An arginine on a strand of the target, the nucleoside diphosphate kinase regulator from Burkholderiaceae, is the most distinctive residue of this site: several backbone groups of the starting nanobody's CDR3 hydrogen-bond to it.

Target sequence: MTATKTNTATLYLTELDVTRLERIASRADSAQLEDMLDSLLARATIVAPEEIPTDVVTMNTRLVCNLPGEQAPRNWTLVYPDAADFDAGRLSVLSPVGQALLGARAGQTVSYRLPDGREQQVSVAGIAFQPEASGQYTL

Starting nanobody: EVQLVESGGGLVQAGGSLRLFCAASGFTFRHYAYAWLRQAPGKRREWVALIFLGSGPQYADSVKDRFTISRDNAKNTVSLQMNSLKPEDTAIYFCARFDWTPNMLWGQGTQVTVSS

Predicted structure:
């Protein structure tokens, strides 16, 4: 058993999020984003925005996370790279933690690698705001 | 307009119970998650309980098994049932709504005082 996983639930992505990420990757000529997309698409079930389960971390979803050793939960919004501001809690989908969180479900624990090489786990305590759940399918 | 109003605070003896209410208005209540937080004199505001859109609630270790958060989407209210109260639970209790941005909408708070 590896120390890295643990994202075992079905990975859902919305058609719109995939389309936007592909467009950004193509226009930016970004090998990093293309590699991320290839990895996600190899395992994803892609659905219409109206059909995404309400417990899935989609783009522009605000979620509450728990980190090991921290008593206070973290509040993060998963955003496209141009809207990123880590100090304000807006995590780029290109960051290690952002990549691990896209498509995660409430209740899951995901792993990512810190800049110092350590692996970190983060638990998704729940979804605080999902655009699709509020009827905002094109946010 | 957009606001949260807490009520139900008061003075109670240790071991007692209290139920707090948070009334929401000016927005679509069911689209959001909510929290109760508290601030004791001279201390930083700390989270107490969280209630999400579709998953079960989360509690701070210090109140787990004594406090219960719930929501009523029909009445646009969030509640906090507080049992087995201790003097260290004395604080101003705030209701908060999560937003898609890092900011939260806050109420004005309600005082809970637990005497020994």
């Amino acid at each position: 058993m590896t120390a890295t996983k643990t994202n075992t639930a079905t990975l859902y992505l919305t058609e719109l999020d995939v389309t936007r990420l592909e467009r950004i990757a193509s226009r930016a000529d970004s090998a990093q984003l293309e590699d991320m997309l290839d990895s996600l698409l190899a395992r994803a079930t892609i659905v219409a925005p109206e059909e995404i389960p309400t417990d899935v971390v989609t783009m522009n979803t605000r979620l509450v996370c728990n980190l090991p050793g921290e008593q206070a939960p973290r509040n993060w919004t998963l955003v496209y790279p141009d809207a990123a501001d880590f100090d304000a809690g807006r995590l780029s989908v290109l960051s290690p933690v952002g990549q691990a969180l896209l498509g995660a479900r409430a209740g899951q624990t995901v792993s990512y690698r810190l800049p110092d090489g350590r692996e970190q786990q983060v638990s998704v305590a729940g979804i605080a705001f999902q655009p699709e759940a509020s009827g905002q399918y094109t946010l | 307009e957009v606001q949260l109003v807490e009520s139900g605070g008061g003075l109670v003896q240790a071991g007692g119970s209290l139920r707090l209410f948070c009334a929401a208005s000016g927005f679509t209540f069911r689209h959001y998650a909510y929290a109760w937080l508290r601030q004791a004199p001279g201390k930083r505001r700390e989270w107490v309980a969280l209630i999400f859109l579709g998953s079960g609630p989360q509690y701070a270790d210090s109140v787990k098994d004594r406090f219960t958060i719930s929501r009523d989407n029909a009445k646009n209210t969030v509640s906090l049932q507080m049992n087995s109260l201790k003097p260290e639970d004395t604080a101003i209790y705030f209701c908060a709504r999560f937003d898609w941005t890092p900011n939260m909408l806050w109420g004005q708070g309600t005082q809970v005082t637990v005497s020994s």

Every structure here is a computed model, and every binding outcome is a prediction drawn from such models. Numbering is sequential along each chain, without an antibody scheme. The parent is the best design so far.

The arginine is target Arg62. Beside it, binder Phe52 and Phe98 cover target Val64, while CDR1 lies against target Ala128, Phe129 and Ser134.

## Trial 1

With L50S/S55P/F98L installed, the nanobody is predicted to be a far inferior binder. In the parent, CDR2 Leu50 rests on target Pro73, Ser55 grazes the surface, and CDR3 Phe98 contacts target Arg62, Val64, Asn75 and Ala128. The variant cannot be placed reliably. Shrinking two hydrophobic side chains may leave gaps, and proline may distort CDR2, but these effects are inseparable here.

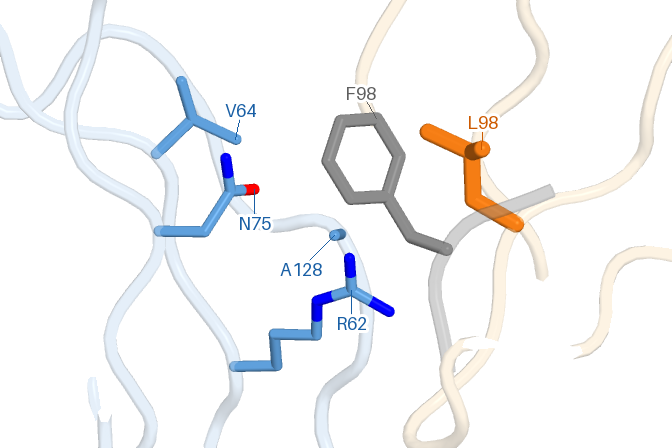
F98L beside target Arg62, Val64, Asn75 and Ala128, with the old side chain gray, the new one orange and target residues blue. Here and below, any dashes link polar atoms that lie close in one sampled model; the discussion ignores those that don't recur across predictions.

## Trial 2

For L50E/L53V/Q58L, predicted binding is greatly weakened relative to the parent. No dependable complex emerges. Among these CDR2 changes, Glu50 puts a charge where leucine meets target Pro73, and Leu58 cannot make glutamine's hydrogen bond to target Asn66. Either could be costly, whereas binder Leu53 has little contact to lose.

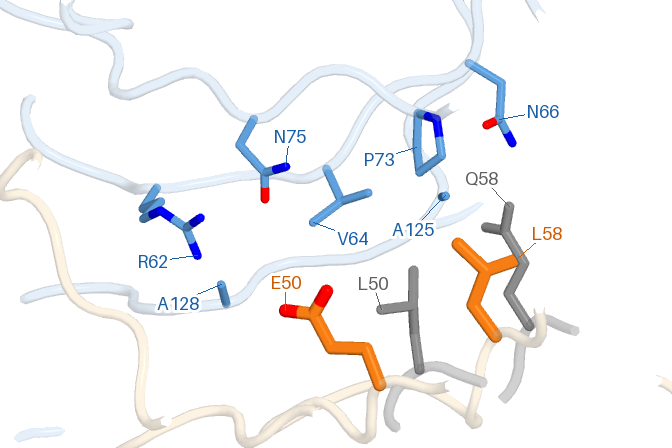
Q58L and L50E near target Asn66, Pro73 and Val64.

## Trial 3

F52Y/F98H/D99E is evaluated next, and it models as a much looser binder than the parent. Binder Phe52 lies over target Val64, Ala125 and Gly126, and Asp99 reaches target Arg62 through its backbone. Both phenylalanines become more polar, which may suit this largely nonpolar patch poorly. With the pose uncertain, no single change can be blamed.

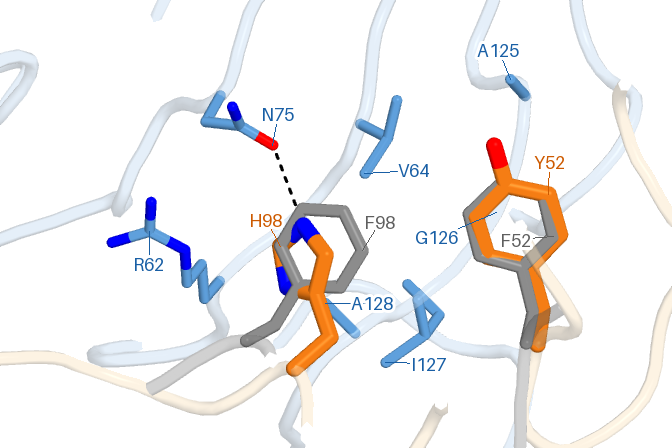
F52Y and F98H around target Val64, Gly126 and Ala128.

## Trial 4

Where F52M is made, predicted affinity falls sharply. This change alone leaves the model without a convincing pose. Methionine is hydrophobic but flexible, so the flat patch at target Val64, Ala125 and Gly126 probably rewards the ring's shape as well as its nonpolar character.

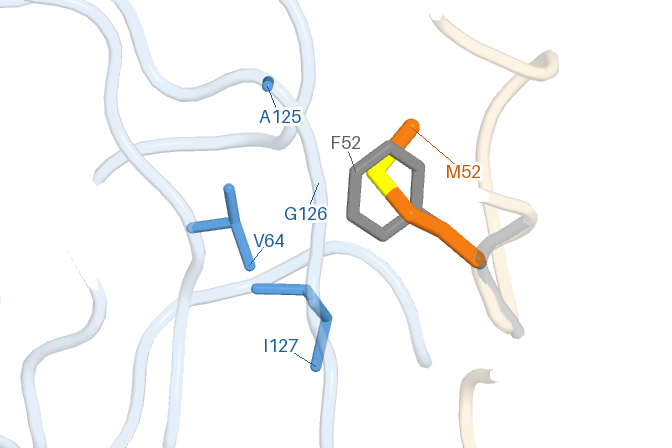
F52M laid onto the parent's pose, with target Val64, Ala125, Gly126 and Ile127.

## Trial 5

Carrying Y32T/S55T/D99F, the nanobody is expected to bind far less well. CDR1 loses the Tyr32 ring that leans on target Phe129, the lightly engaged Ser55 gains a methyl, and CDR3 loses an acid near target Arg62. The lost ring is one plausible cause, but there is no trustworthy complex to inspect.

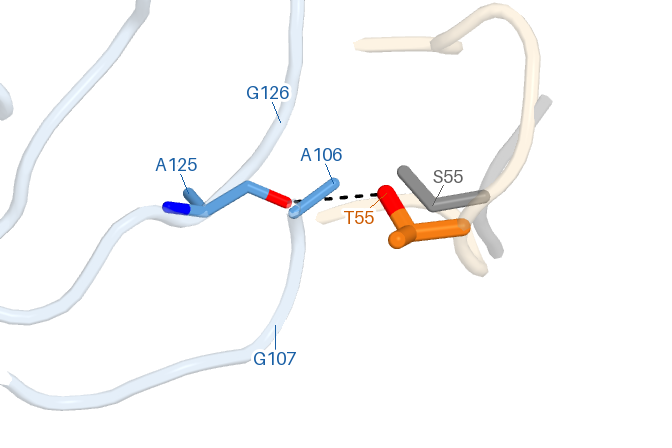
S55T near target Ala106, Ala125 and Gly126.

## Trial 6

For Y32F, the computed binding is essentially unchanged. Binder Phe32 sits against target Phe129 just as tyrosine does, suggesting that the hydroxyl adds little. The starting design remains the parent.

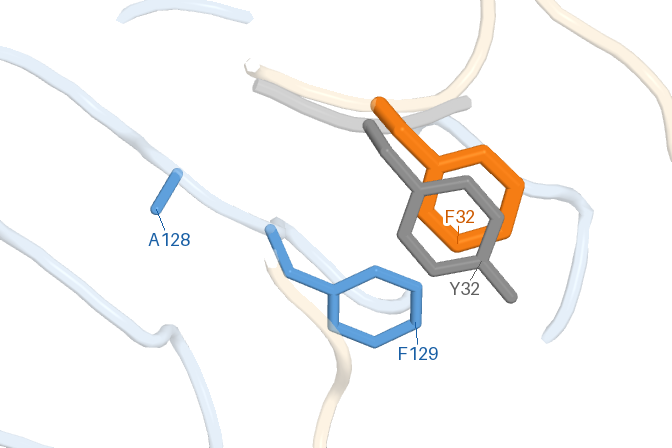
Y32F beside target Ala128 and Phe129.

## Trial 7

Next is F52L/P102N/M104Y, which is predicted to be a looser binder than the parent. Binder Leu52 keeps target Val64 and Gly126 but loses Ala125. In CDR3, Asn102 trades proline's contacts with target Arg62 and Ala88 for hydrogen bonds to Thr77 and the Ala88 backbone. Tyr104 packs against and hydrogen-bonds to Arg62, which methionine only brushes, and binder Trp100 gains packing.

However, the hydrogen bonds from binder Ala33 to target Ala128 and from binder Gln58 to target Asn66 disappear. The CDR3 gains apparently fail to offset losses in the other loops.

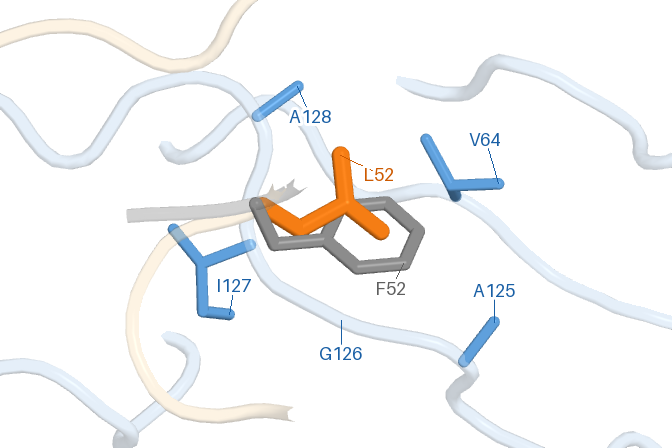
F52L over target Val64, Ala125 and Gly126.

## Trial 8

Where Y32S/S55A/F98Y is made, modelled affinity drops steeply. Binder Ser32 has no ring to offer target Phe129, Ala55 removes a peripheral hydroxyl, and Tyr98 adds one at a closely packed position. The first and last are reasonable suspects, though the binder's placement is too uncertain to tell.

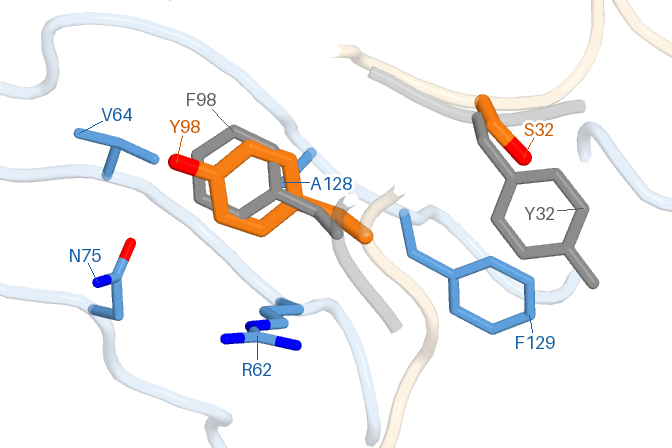
F98Y and Y32S near target Arg62, Val64, Ala128 and Phe129.

## Trial 9

With D99Y/W100Y/P102D installed in CDR3, the nanobody is predicted to be a superior binder. Tyr99 keeps the backbone hydrogen bond to target Arg62 and adds packing on Phe129. Tyr100 retains tryptophan's contacts with target Thr77 and Phe129 and also reaches Asn60 and Leu139. Asp102 gives up proline's contacts with Arg62 and Ala88 for a salt bridge with target Arg90, while binder Asn103 loses its bond to Arg62.

Broader aromatic packing and charge pairing could both contribute. All three changes pass into the new parent.

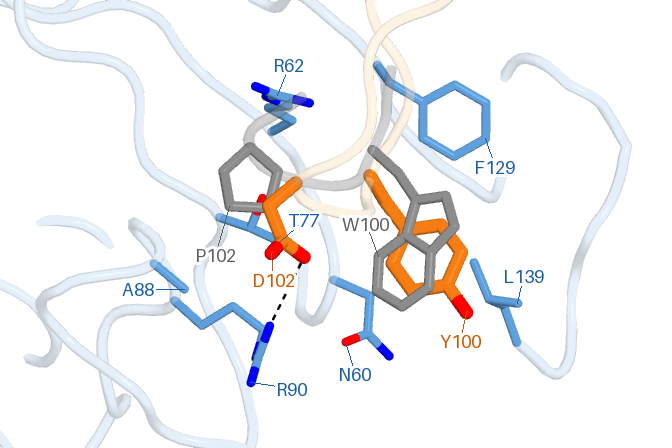
W100Y and P102D with target Asn60, Thr77, Arg90, Phe129 and Leu139.

## Trial 10

For A33V, predicted binding is greatly weakened, and no credible pose remains. In the parent, CDR1 Ala33 packs on target Ala128 and pairs with it backbone to backbone. So close an approach probably leaves no room for two extra methyl groups.

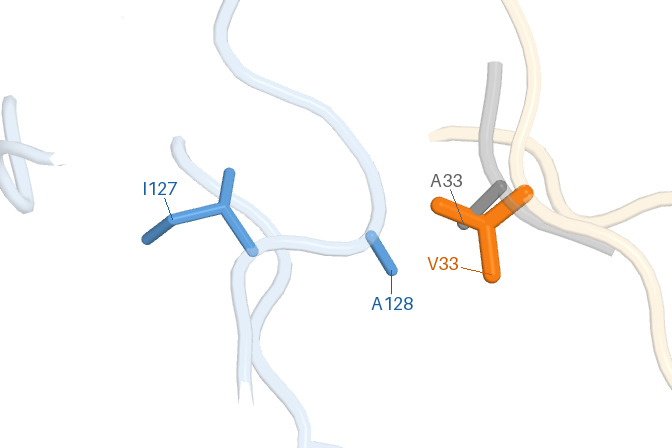
A33V next to target Ile127 and Ala128.

## Trial 11

The variant L50V/L53F/D102E models as a far looser binder than the parent. It shortens binder Leu50, which now contacts target Val64, enlarges Leu53 at the edge of target Ile127 to Gln130, and lengthens the acid paired with target Arg90. Each change preserves chemical class, so fit may be the problem, but without a reliable complex the cause stays open.

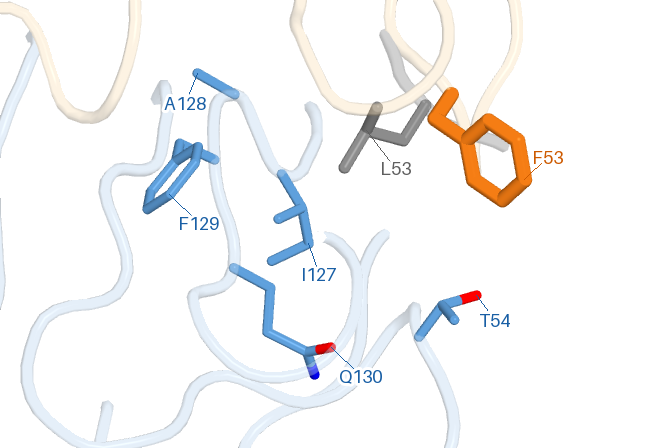
L53F laid onto the parent's pose, near target Ile127, Ala128, Phe129 and Gln130.

## Trial 12

Where Y32H/A33L/T101Y is made, expected affinity falls a long way, and the model settles on no clear pose. Binder His32 offers target Phe129 a more polar ring, and Tyr101 adds bulk where threonine's backbone bonds to target Arg62. Leu33 likely crowds target Ala128, consistent with the valine result, although it is not isolated here.

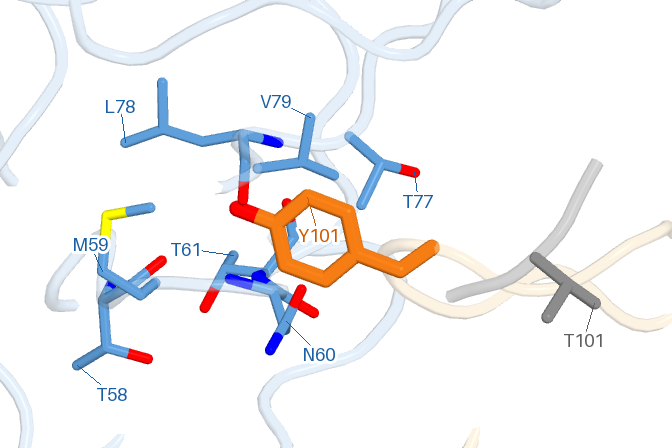
T101Y laid onto the parent's pose, near target Asn60, Thr61, Thr77 and Val79.

## Trial 13

With H31Y installed, the nanobody is predicted to be a roughly equivalent binder. Either ring at this CDR1 position rests on target Ser134, so tyrosine seems to add nothing useful. The parent keeps histidine.

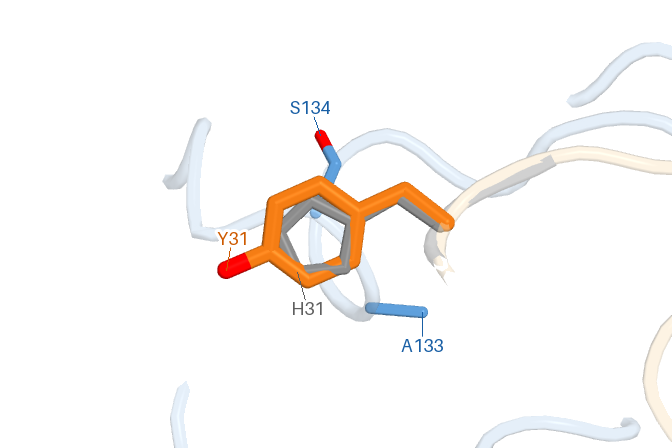
H31Y beside target Ala133 and Ser134.

## Trial 14

For T101G, computed binding is improved relative to the parent. Binder Gly101 keeps the backbone hydrogen bond to target Arg62 and adds one to Thr77, as binder Tyr100 loses its own. Binder Tyr99 gains a hydrogen bond to target Gln136, and Asn103 regains its bond to Arg62. The Asp102 salt bridge to target Arg90 and the Ala33 backbone bond to target Ala128 both go.

This mixed exchange does not clearly explain the gain, though glycine may let CDR3 bend more comfortably. The change is carried forward.

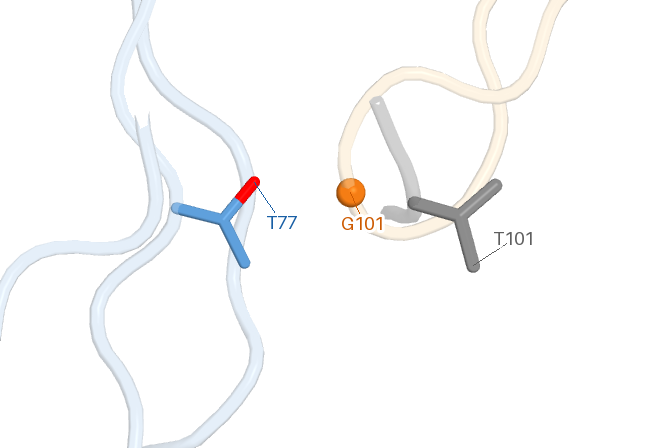
T101G beside target Thr77.

## Trial 15

With Y99E under evaluation, the result is a tighter predicted binder than the parent. Binder Glu99 forms a salt bridge with target Arg62, replacing tyrosine's backbone bond to that residue and its contacts with Phe129 and Gln136. Binder Ala33 recovers its backbone bond to target Ala128, Leu53 packs there too, and Leu50 returns from Val64 to Pro73. Binder Phe52 loses packing on Ile127, and Phe98 on Arg62.

Glutamate's length may allow a charge pairing that the original aspartate does not make. Its presence in trial 3, among different changes, shows that it is no guarantee. The change is kept.

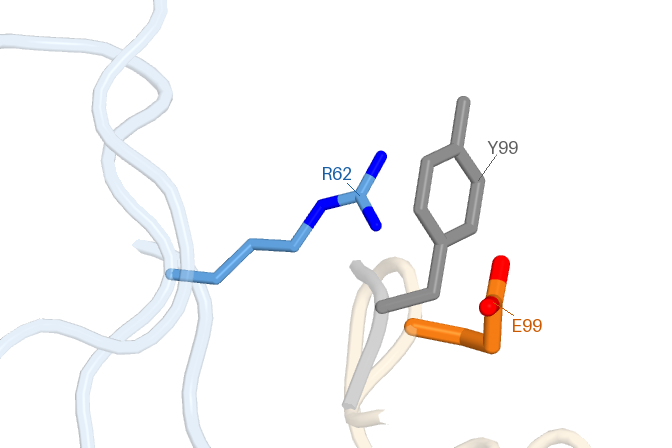
Y99E with target Arg62, the old binder laid onto the new pose.

## What the target wants

The best design combines D99E/W100Y/T101G/P102D. It is predicted to bind far better than the start, and its interface is modelled with confidence.

Final nanobody: EVQLVESGGGLVQAGGSLRLFCAASGFTFRHYAYAWLRQAPGKRREWVALIFLGSGPQYADSVKDRFTISRDNAKNTVSLQMNSLKPEDTAIYFCARFEYGDNMLWGQGTQVTVSS

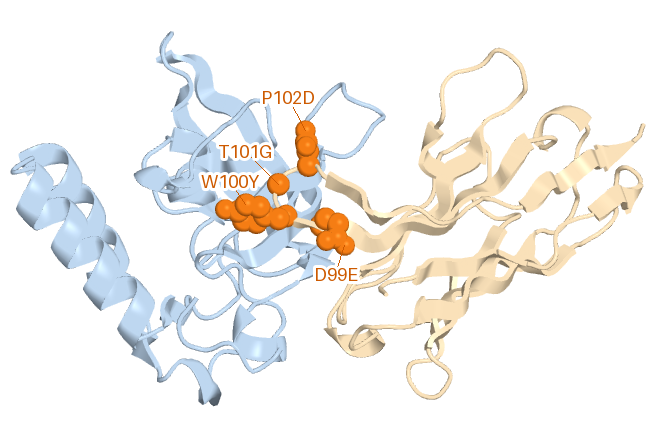
The whole final complex, with the target pale blue, the binder pale orange and side chains that differ from the start as orange spheres.

In CDR3, the predictions favor glutamate at 99 to pair with target Arg62, which also has binder Arg97 close by, and glycine at 101, whose backbone bonds to target Thr77. Binder Tyr100 ends up against target Thr77, Val79 and Arg90, and Asp102 against Ala88 and Gly89 with no salt bridge. Neither of those two changes is tested alone.

Elsewhere, they favor keeping binder Phe52 over target Val64 to Gly126's neighboring strands, a small Ala33 against target Ala128, and tyrosine or phenylalanine at 32 against target Phe129. Position 31 accepts histidine or tyrosine. Binder Phe98 on target Val64, Asn75 and Ala128, Leu50 on Pro73 and Gln58 bonded to Asn66 also look worth keeping, though that evidence comes from combined changes. The clearest things to avoid are added bulk at 33 and replacing the ring at 52 with a flexible chain.